An arginine on a target helix sits at the heart of this binding site, with a glycine, an isoleucine and a tryptophan close by. The target is a winged helix-turn-helix domain-containing protein from Bacteroidales, and the binder is a nanobody.

Target sequence: MDKSTIGENAGIVWRTLHDNTFSWEELLRHTGLNPLELACAVGWLAREDKITVSYRNGILHFGTYHETYY

Starting nanobody sequence: QGQLVESGGGLVQPGGSLRLSCADAGSGYKILLMGWYRQAPGKERELVARIINSGTTIYADFVKGRFTISRDNAKSTLYLQMNSLKPEDTAMYYCAKDVMVAVLDFEEYWGQGTRVTVSA

The predicted pose of the binder on its target:
């Protein structure tokens, strides 16, 4: 797995999160990535400040910054 | 904008089948994923099925095994085989693709849509 592949996986994760907030398990299912691939993709998106990380009912969730108001 | 063209929509009776096609003229960029979406009058656009560059497919819960997404790389065409159609499947169906144009620079392209009508 190289940087080009991590970037492609980040794009898949980014699109998957477009209209949704997902838990880790949901994100694995909706992207088809294995845990290592997903972790690298999410790490890259987080480094670039393209995703949010939040807790919901004690479970970590991932989403995107929305520009749906203001 | 004119890079994706859907076809195969039409009028069909409940229980019938249709195969939607989406011709991709290409952009030279790596395709990350492609998908089918639908929008019924008065409703929000919703995902029907998605195929990612690894070949993994994802379906909305309402599909329940009735539809199959596939891609023919030789023809650069995405398909949606729709079986056991129901009146609630009536909608405009759109093809979309996501590409990476630079590192973490993603673009989404949409077709103009093809209408599917399922009526008794």

All structures and effects on binding are computed, not measured. Residues are numbered sequentially along each chain, without an antibody numbering scheme.

At the start, that arginine, target Arg15, forms salt bridges with Asp98 and Glu108 in the nanobody's third binding loop, CDR3. The same loop lies against target Trp14 and Trp44. CDR1 covers target Glu8, Gly11, Ile12 and Arg15, while CDR2 meets target Ile12 and His30. Each mutant is made from, and compared with, the best design so far, called the reference.

The first mutant has phenylalanine in place of Ile52 in CDR2, and predicted affinity decreases. The isoleucine rests against target Ile12. The mutant cannot be placed reliably on the target, so its contacts are unknown, but a rigid ring may be too bulky for this spot.

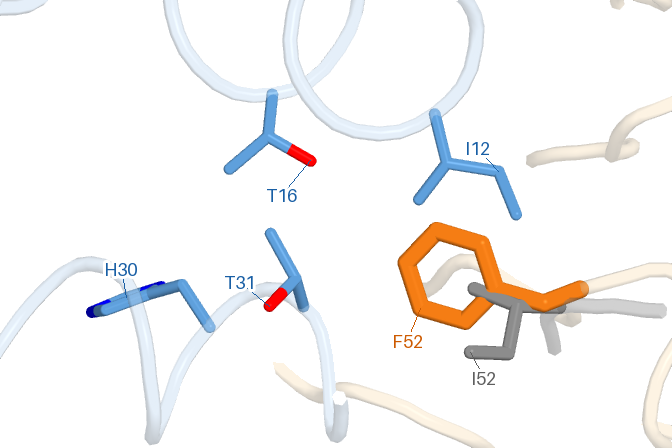
Phenylalanine (orange) in place of binder Ile52 (gray), with target Ile12, Thr16, His30 and Thr31 in blue. In every panel, a dashed line is a polar contact in that particular model; the text follows the consensus of the predictions, so the two can differ.

With lysine in place of Asp98 and threonine in place of Phe106, both in CDR3, the nanobody is predicted to bind more weakly. Asp98 pairs with target Arg15, and Phe106 covers target Gly11 and Trp14. No dependable structure emerges; charge repulsion, loss of the ring, or both could be responsible.

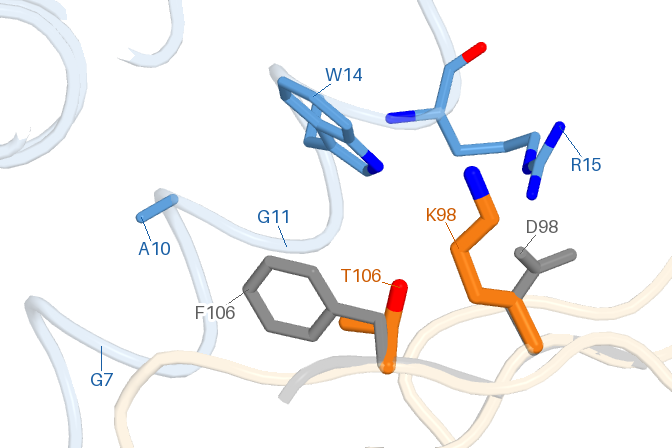
Lysine in place of Asp98 and threonine in place of Phe106, overlaid on the reference pose near target Gly11, Trp14 and Arg15.

Proline in place of Arg50 in CDR2, together with arginine in place of Asp98, lowers predicted affinity. Binder Arg50 only grazes target Arg15 and Thr16. Although the new arrangement is uncertain, proline might distort the binder's strand, and arginine at 98 would bring a like charge toward target Arg15.

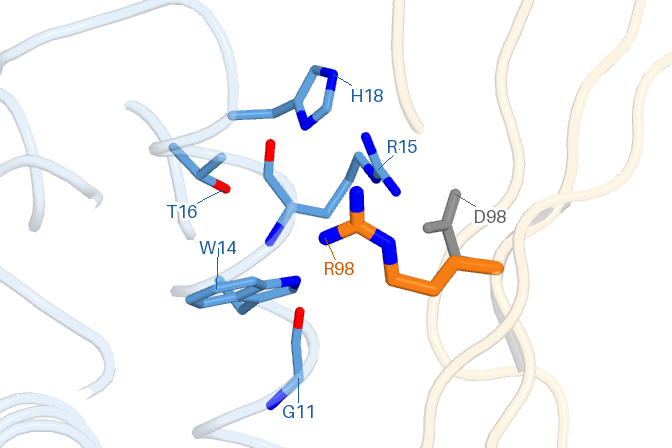
Arginine in place of Asp98, overlaid on the reference pose near target Trp14, Arg15 and Thr16.

Tyrosine in place of Thr56 in CDR2 increases predicted affinity. The threonine hardly reaches target Gly32, whereas the tyrosine lies against target Arg29, Thr31 and Gly32 and hydrogen-bonds to the Arg29 backbone. A long ring with a polar tip appears to suit this helix end, where backbone groups often lack partners. Binder Phe106 also gains contact with target Ala10. This mutant becomes the reference.

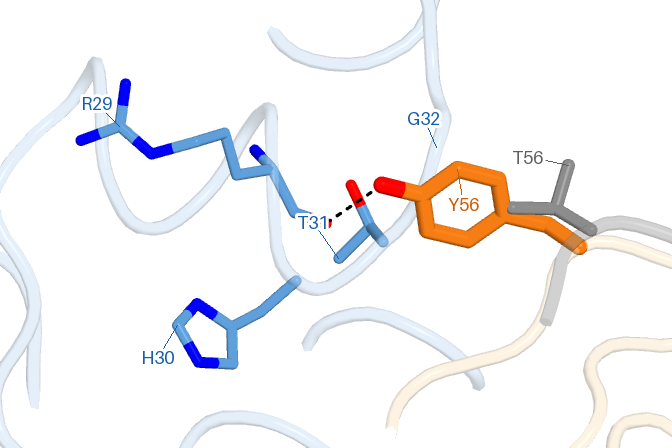
Tyrosine in place of Thr56, beside target Arg29, His30, Thr31 and Gly32.

A mutant with alanine in place of Arg50 and serine in place of Leu104 is predicted to bind much more weakly. Leu104, in CDR3, sits against target Trp44 and Glu48, a surface that a small polar serine would probably cover poorly. The mutant's placement is unresolved, however, and losing binder Arg50 may also matter.

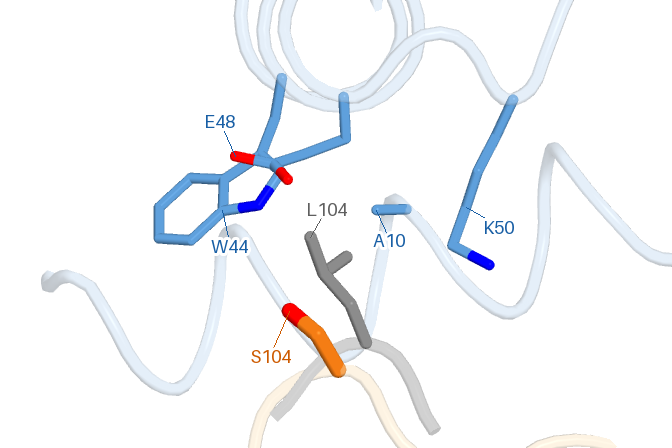
Serine in place of Leu104, overlaid on the reference pose near target Trp44, Glu48 and Lys50.

Predicted affinity falls sharply with threonine in place of Tyr56 and valine in place of Ile58. The first change removes the tyrosine that bonds to target Arg29, and the second shortens a CDR2 side chain touching target His30. Both plausibly loosen the hold on the helix end, though no reliable complex is available to show it.

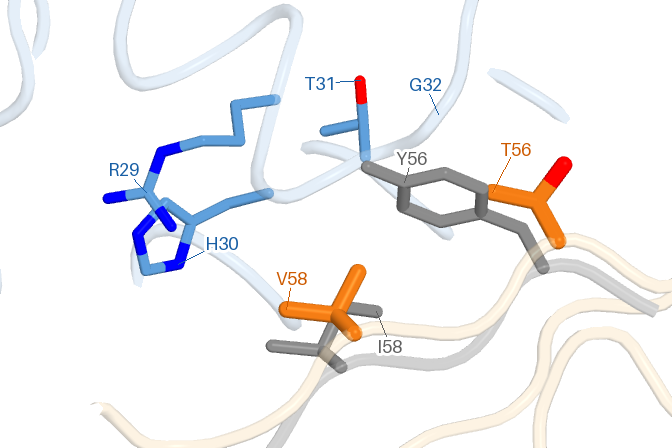
Threonine in place of Tyr56 and valine in place of Ile58, with target Arg29 through Gly32.

Phenylalanine in place of Leu32 in CDR1 greatly decreases predicted affinity. The leucine fits against target Glu8 and Gly11, where the absence of a glycine side chain lets it approach the helix closely. The mutant has no well-defined position on the target; a broad ring may simply not fit.

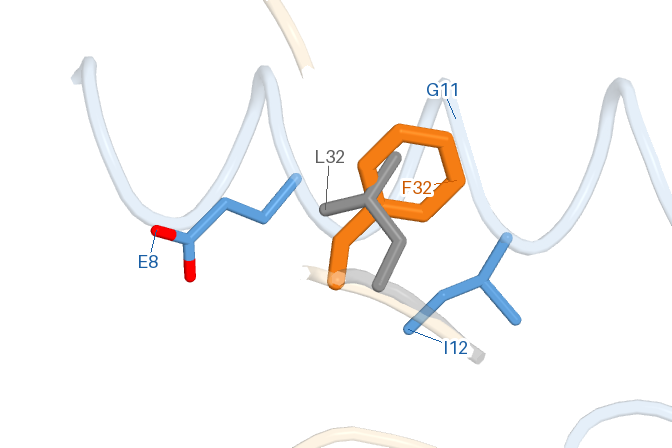
Phenylalanine in place of Leu32, facing target Glu8, Gly11 and Ile12.

Combining serine in place of Leu32 with tryptophan in place of Tyr56 gives much weaker predicted binding. Serine offers little to replace the leucine's packing at target Glu8 and Gly11, while tryptophan is larger than tyrosine and lacks its hydroxyl. The new contacts are uncertain, and the two effects cannot be separated.

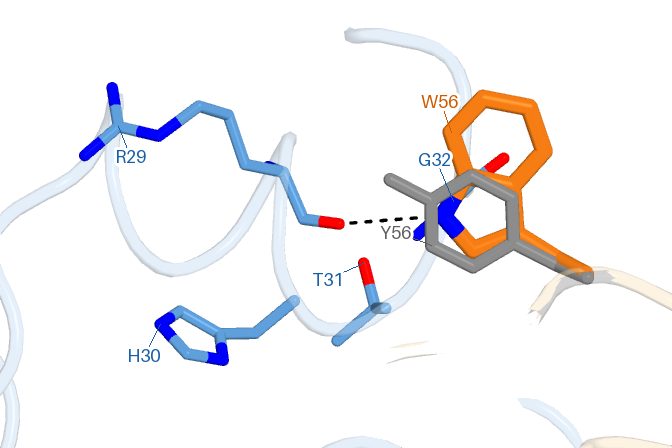
Tryptophan in place of Tyr56, alongside target Arg29 through Gly32.

With tyrosine in place of Leu32, predicted affinity drops steeply. No trustworthy arrangement replaces the leucine's fit at target Glu8 and Gly11. The result resembles that for phenylalanine, suggesting that a hydroxyl does not make a ring acceptable here.

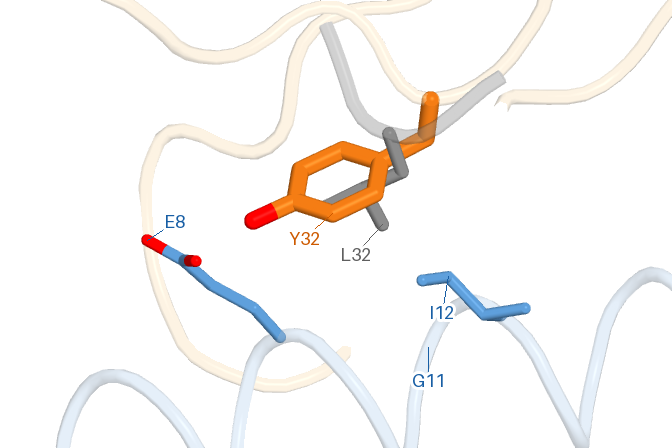
Tyrosine in place of Leu32, near target Glu8, Gly11 and Ile12.

The mutant carrying methionine in place of Leu32 is predicted to bind far more weakly. Its contacts cannot be assigned. Because methionine is hydrophobic and close to leucine in size, the surface at target Glu8 and Gly11 seems to select for leucine's branched shape as well.

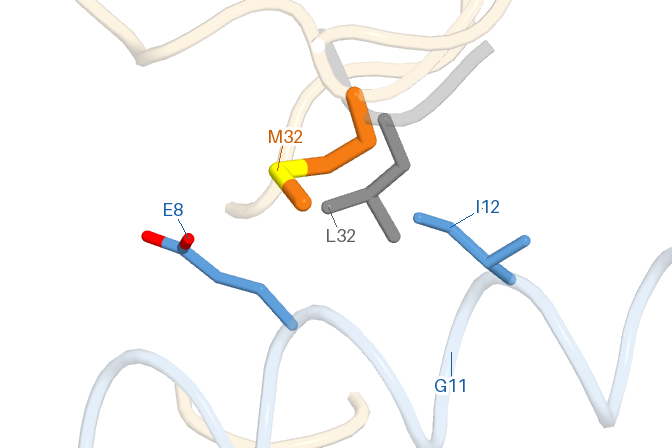
Methionine in place of Leu32, opposite target Glu8, Gly11 and Ile12.

Aspartate in place of Asn53 and asparagine in place of Tyr56, both in CDR2, produce a large decrease in predicted affinity. Asn53 just brushes target Glu8 and Ile12, so an aspartate might be repelled by the glutamate. Position 56 meanwhile loses its ring. With the geometry unsettled, either explanation remains open.

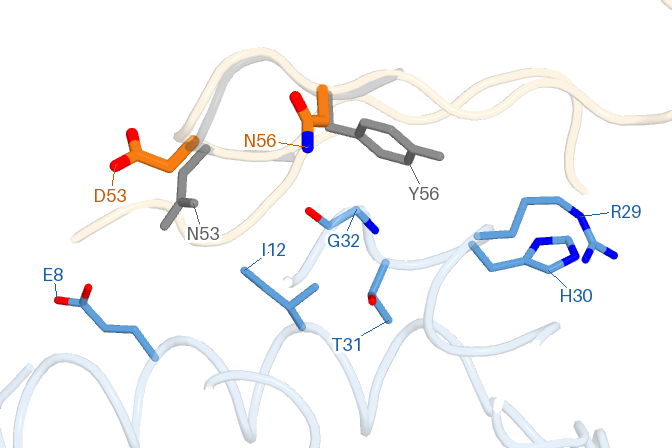
Aspartate in place of Asn53 and asparagine in place of Tyr56, with target Glu8, Ile12 and Arg29 through Gly32.

Given tyrosine in place of Lys30 in CDR1 and leucine in place of Phe106, the nanobody is expected to bind much more weakly. Lys30 lies against target Glu8, and Phe106 against target Ala10, Gly11 and Trp14. Losing a complementary charge or a flat aromatic face could each be costly, but the modelled complex is too uncertain to say.

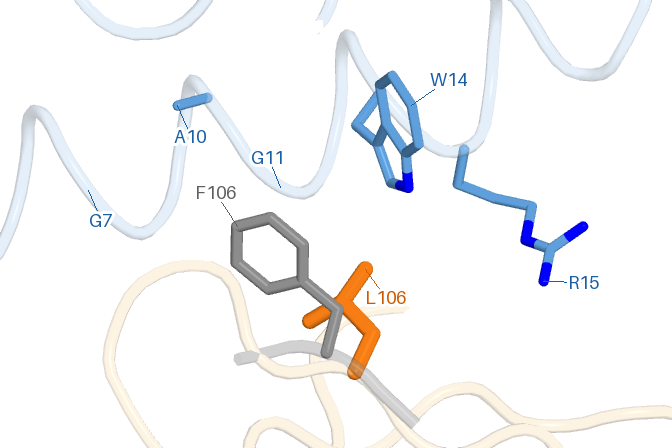
Leucine in place of Phe106, among target Ala10, Gly11 and Trp14.

Asparagine in place of Tyr56, made alone, decreases predicted affinity. Its placement is unclear, but a short amide presumably cannot span target Arg29, Thr31 and Gly32 as tyrosine does. The loss is smaller than when aspartate at binder position 53 accompanies it, which suggests that the aspartate adds a penalty.

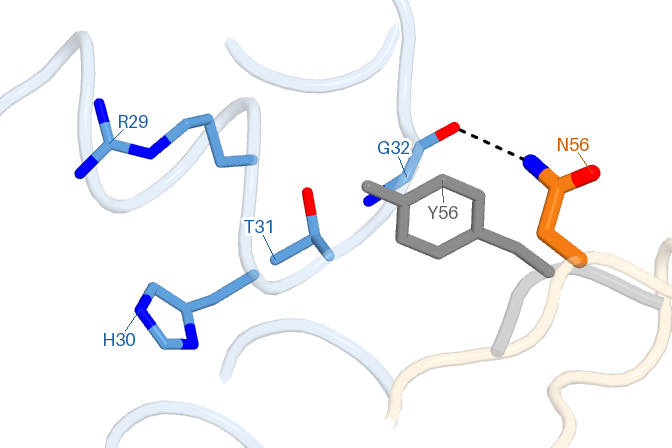
Asparagine in place of Tyr56, next to target Arg29 through Gly32.

With tyrosine in place of Phe106, the nanobody is predicted to bind more tightly. The ring still covers target Gly11 and Trp14, though no longer Ala10, and the residue now hydrogen-bonds to the backbone of target Gly7 and Gly11. These glycines leave the helix backbone accessible, which probably explains the value of the added hydroxyl. The new reference carries both Tyr56 and Tyr106.

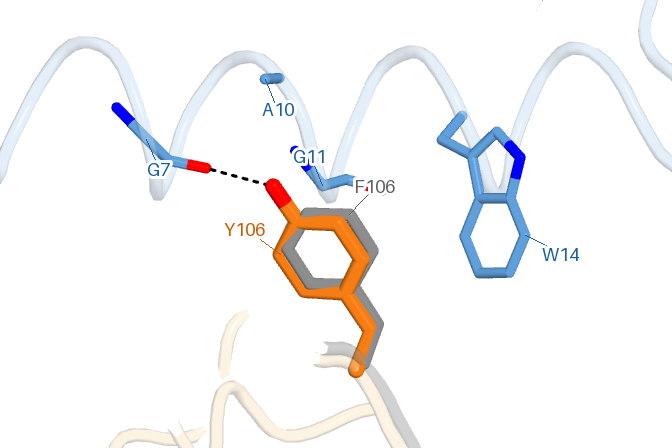
Tyrosine in place of Phe106, with target Gly7, Ala10, Gly11 and Trp14.

Glutamate in place of Ile52, paired with glycine in place of Val103 in CDR3, strongly decreases predicted affinity. The glutamate still touches target Ile12 and also reaches Thr31, but it sets a charge against a hydrophobic side chain. The glycine gives up the valine's contact with target Trp44. Packing is also lost between binder Leu104 and target Glu48, and between binder Glu108 and target Arg15. A poorly solvated charge or a looser CDR3 could account for the result.

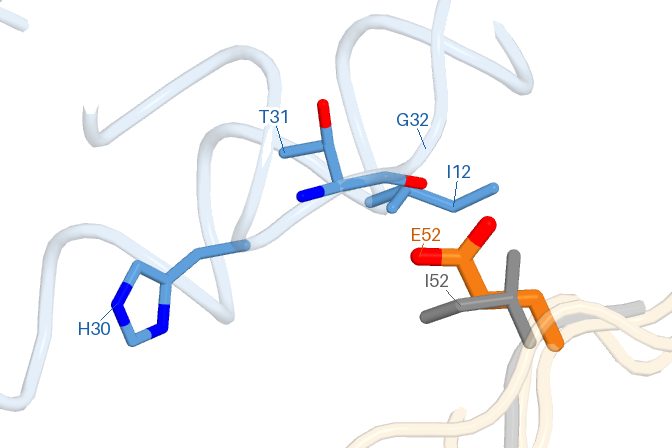
Glutamate in place of Ile52, near target Ile12, His30 and Thr31.

Predicted affinity increases with leucine in place of Asp98 and proline in place of Val103. Leucine forfeits the salt bridge but stays against target Arg15, and proline makes no lasting contact where valine met target Trp44. Tyr37 of the binder's framework gains a hydrogen bond to target Arg15, while binder Arg50 comes close to that like charge. Leucine may suit the arginine's hydrocarbon stem, and proline may stiffen CDR3, but neither is tested alone. Both changes pass into the reference.

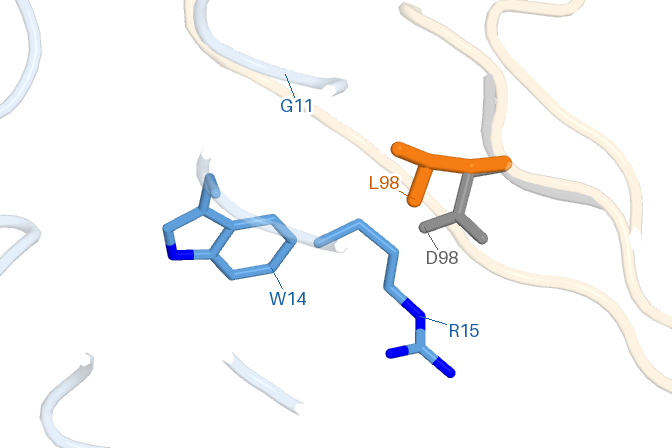
Leucine in place of Asp98, beside target Gly11, Trp14 and Arg15.

Lysine in place of Glu108 makes predicted binding far weaker. The side chain still touches target Arg15, but the salt bridge gives way to a pairing of positive charges. With binder Asp98 already gone, the arginine is left without an acidic partner in CDR3, the likely cause of the decline. A new hydrogen bond from binder Tyr37 to target Asp19 and a contact from binder Leu98 to target Gly11 do not compensate.

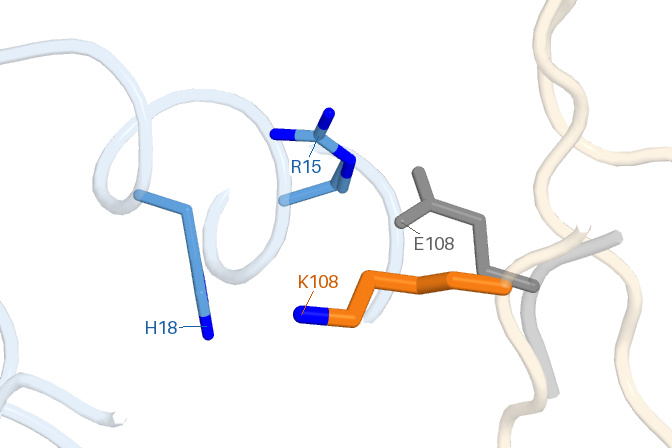
Lysine in place of Glu108, with target Arg15 and His18.

Lysine in place of Thr57 in CDR2 leaves predicted affinity essentially unchanged. Neither side chain keeps in touch with the target, although both neighbours in the loop do, so this position probably faces solvent. The reference retains threonine.

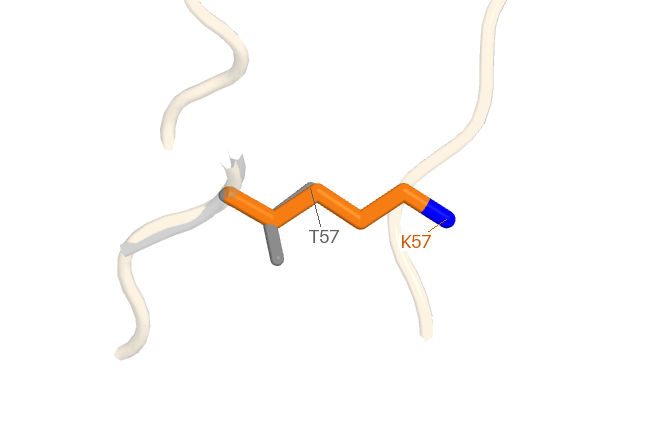
Lysine in place of Thr57, with no target residue near enough to be drawn.

A mutant with valine in place of Leu32 and glutamate in place of Tyr56 shows a large fall in predicted affinity. Valine keeps the contacts with target Glu8 and Gly11 and adds Ile12. Glutamate merely skims target Gly32, losing the tyrosine's packing and backbone hydrogen bond. Elsewhere, binder Arg50 leaves target Arg15 and its salt bridge with Asp19 to bond to the backbone of target His30. Binder Met100 shifts from target Glu8 to Gly7, and binder Leu98 reaches target Gly11. The missing tyrosine probably contributes, but valine may also alter how the nanobody sits.

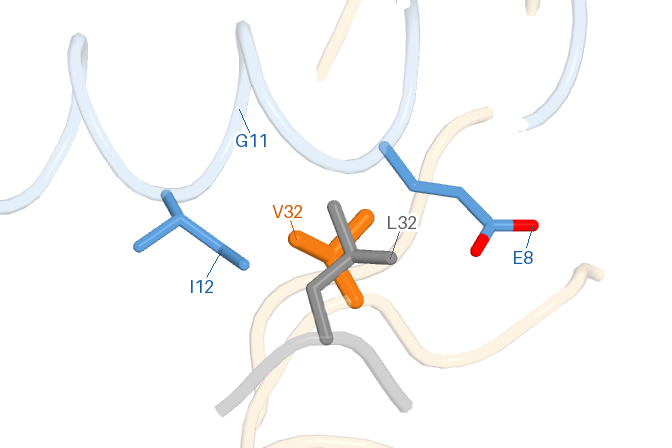
Valine in place of Leu32, facing target Glu8, Gly11 and Ile12.

The best design overall has tyrosine in place of Thr56, leucine in place of Asp98, proline in place of Val103 and tyrosine in place of Phe106. It is predicted to bind far more tightly than the starting nanobody, and its interface is modelled with moderate confidence.

Final nanobody sequence: QGQLVESGGGLVQPGGSLRLSCADAGSGYKILLMGWYRQAPGKERELVARIINSGYTIYADFVKGRFTISRDNAKSTLYLQMNSLKPEDTAMYYCAKLVMVAPLDYEEYWGQGTRVTVSA

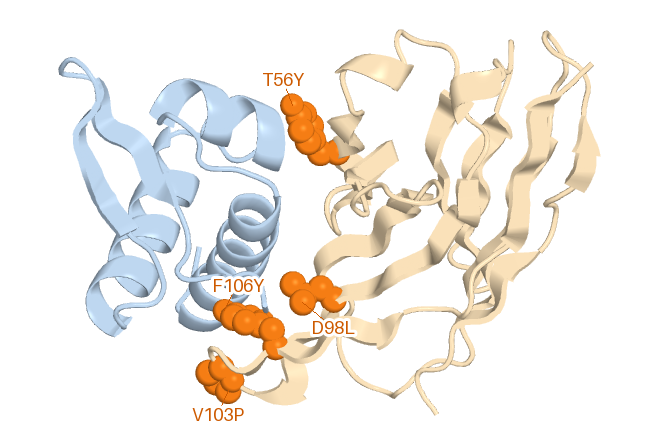
The final complex, with the target in pale blue, the binder in pale orange and side chains that differ from the start as orange spheres.

Against this target, the predictions favor side chains that combine packing with hydrogen bonds to accessible backbone. Binder Tyr56 does this at the helix end around target Arg29, and binder Tyr106 does it at target Gly7 and Gly11. Each is supported by a single change. Between them, the preference is for branched aliphatic residues, with binder Leu32 over target Glu8 and Gly11 and binder Ile52 against target Ile12.

Around target Arg15, the favored arrangement is a salt bridge from binder Glu108, nonpolar contact from Leu33 and Leu98, and a hydrogen bond from Tyr37. A second acid at 98 appears dispensable, although leucine there is supported only together with Pro103. Binder Lys30, Ile58 and Leu104 extend the interface to target Glu8, His30 and Trp44 respectively, but the case for keeping them rests on paired changes.

The predictions argue against aromatic residues or methionine at binder position 32, phenylalanine at 52, short polar residues at 56 and a positive charge at 108. More tentatively, since these changes come only in pairs, they also disfavor a positive charge at 98 and acidic residues at 52 or 53.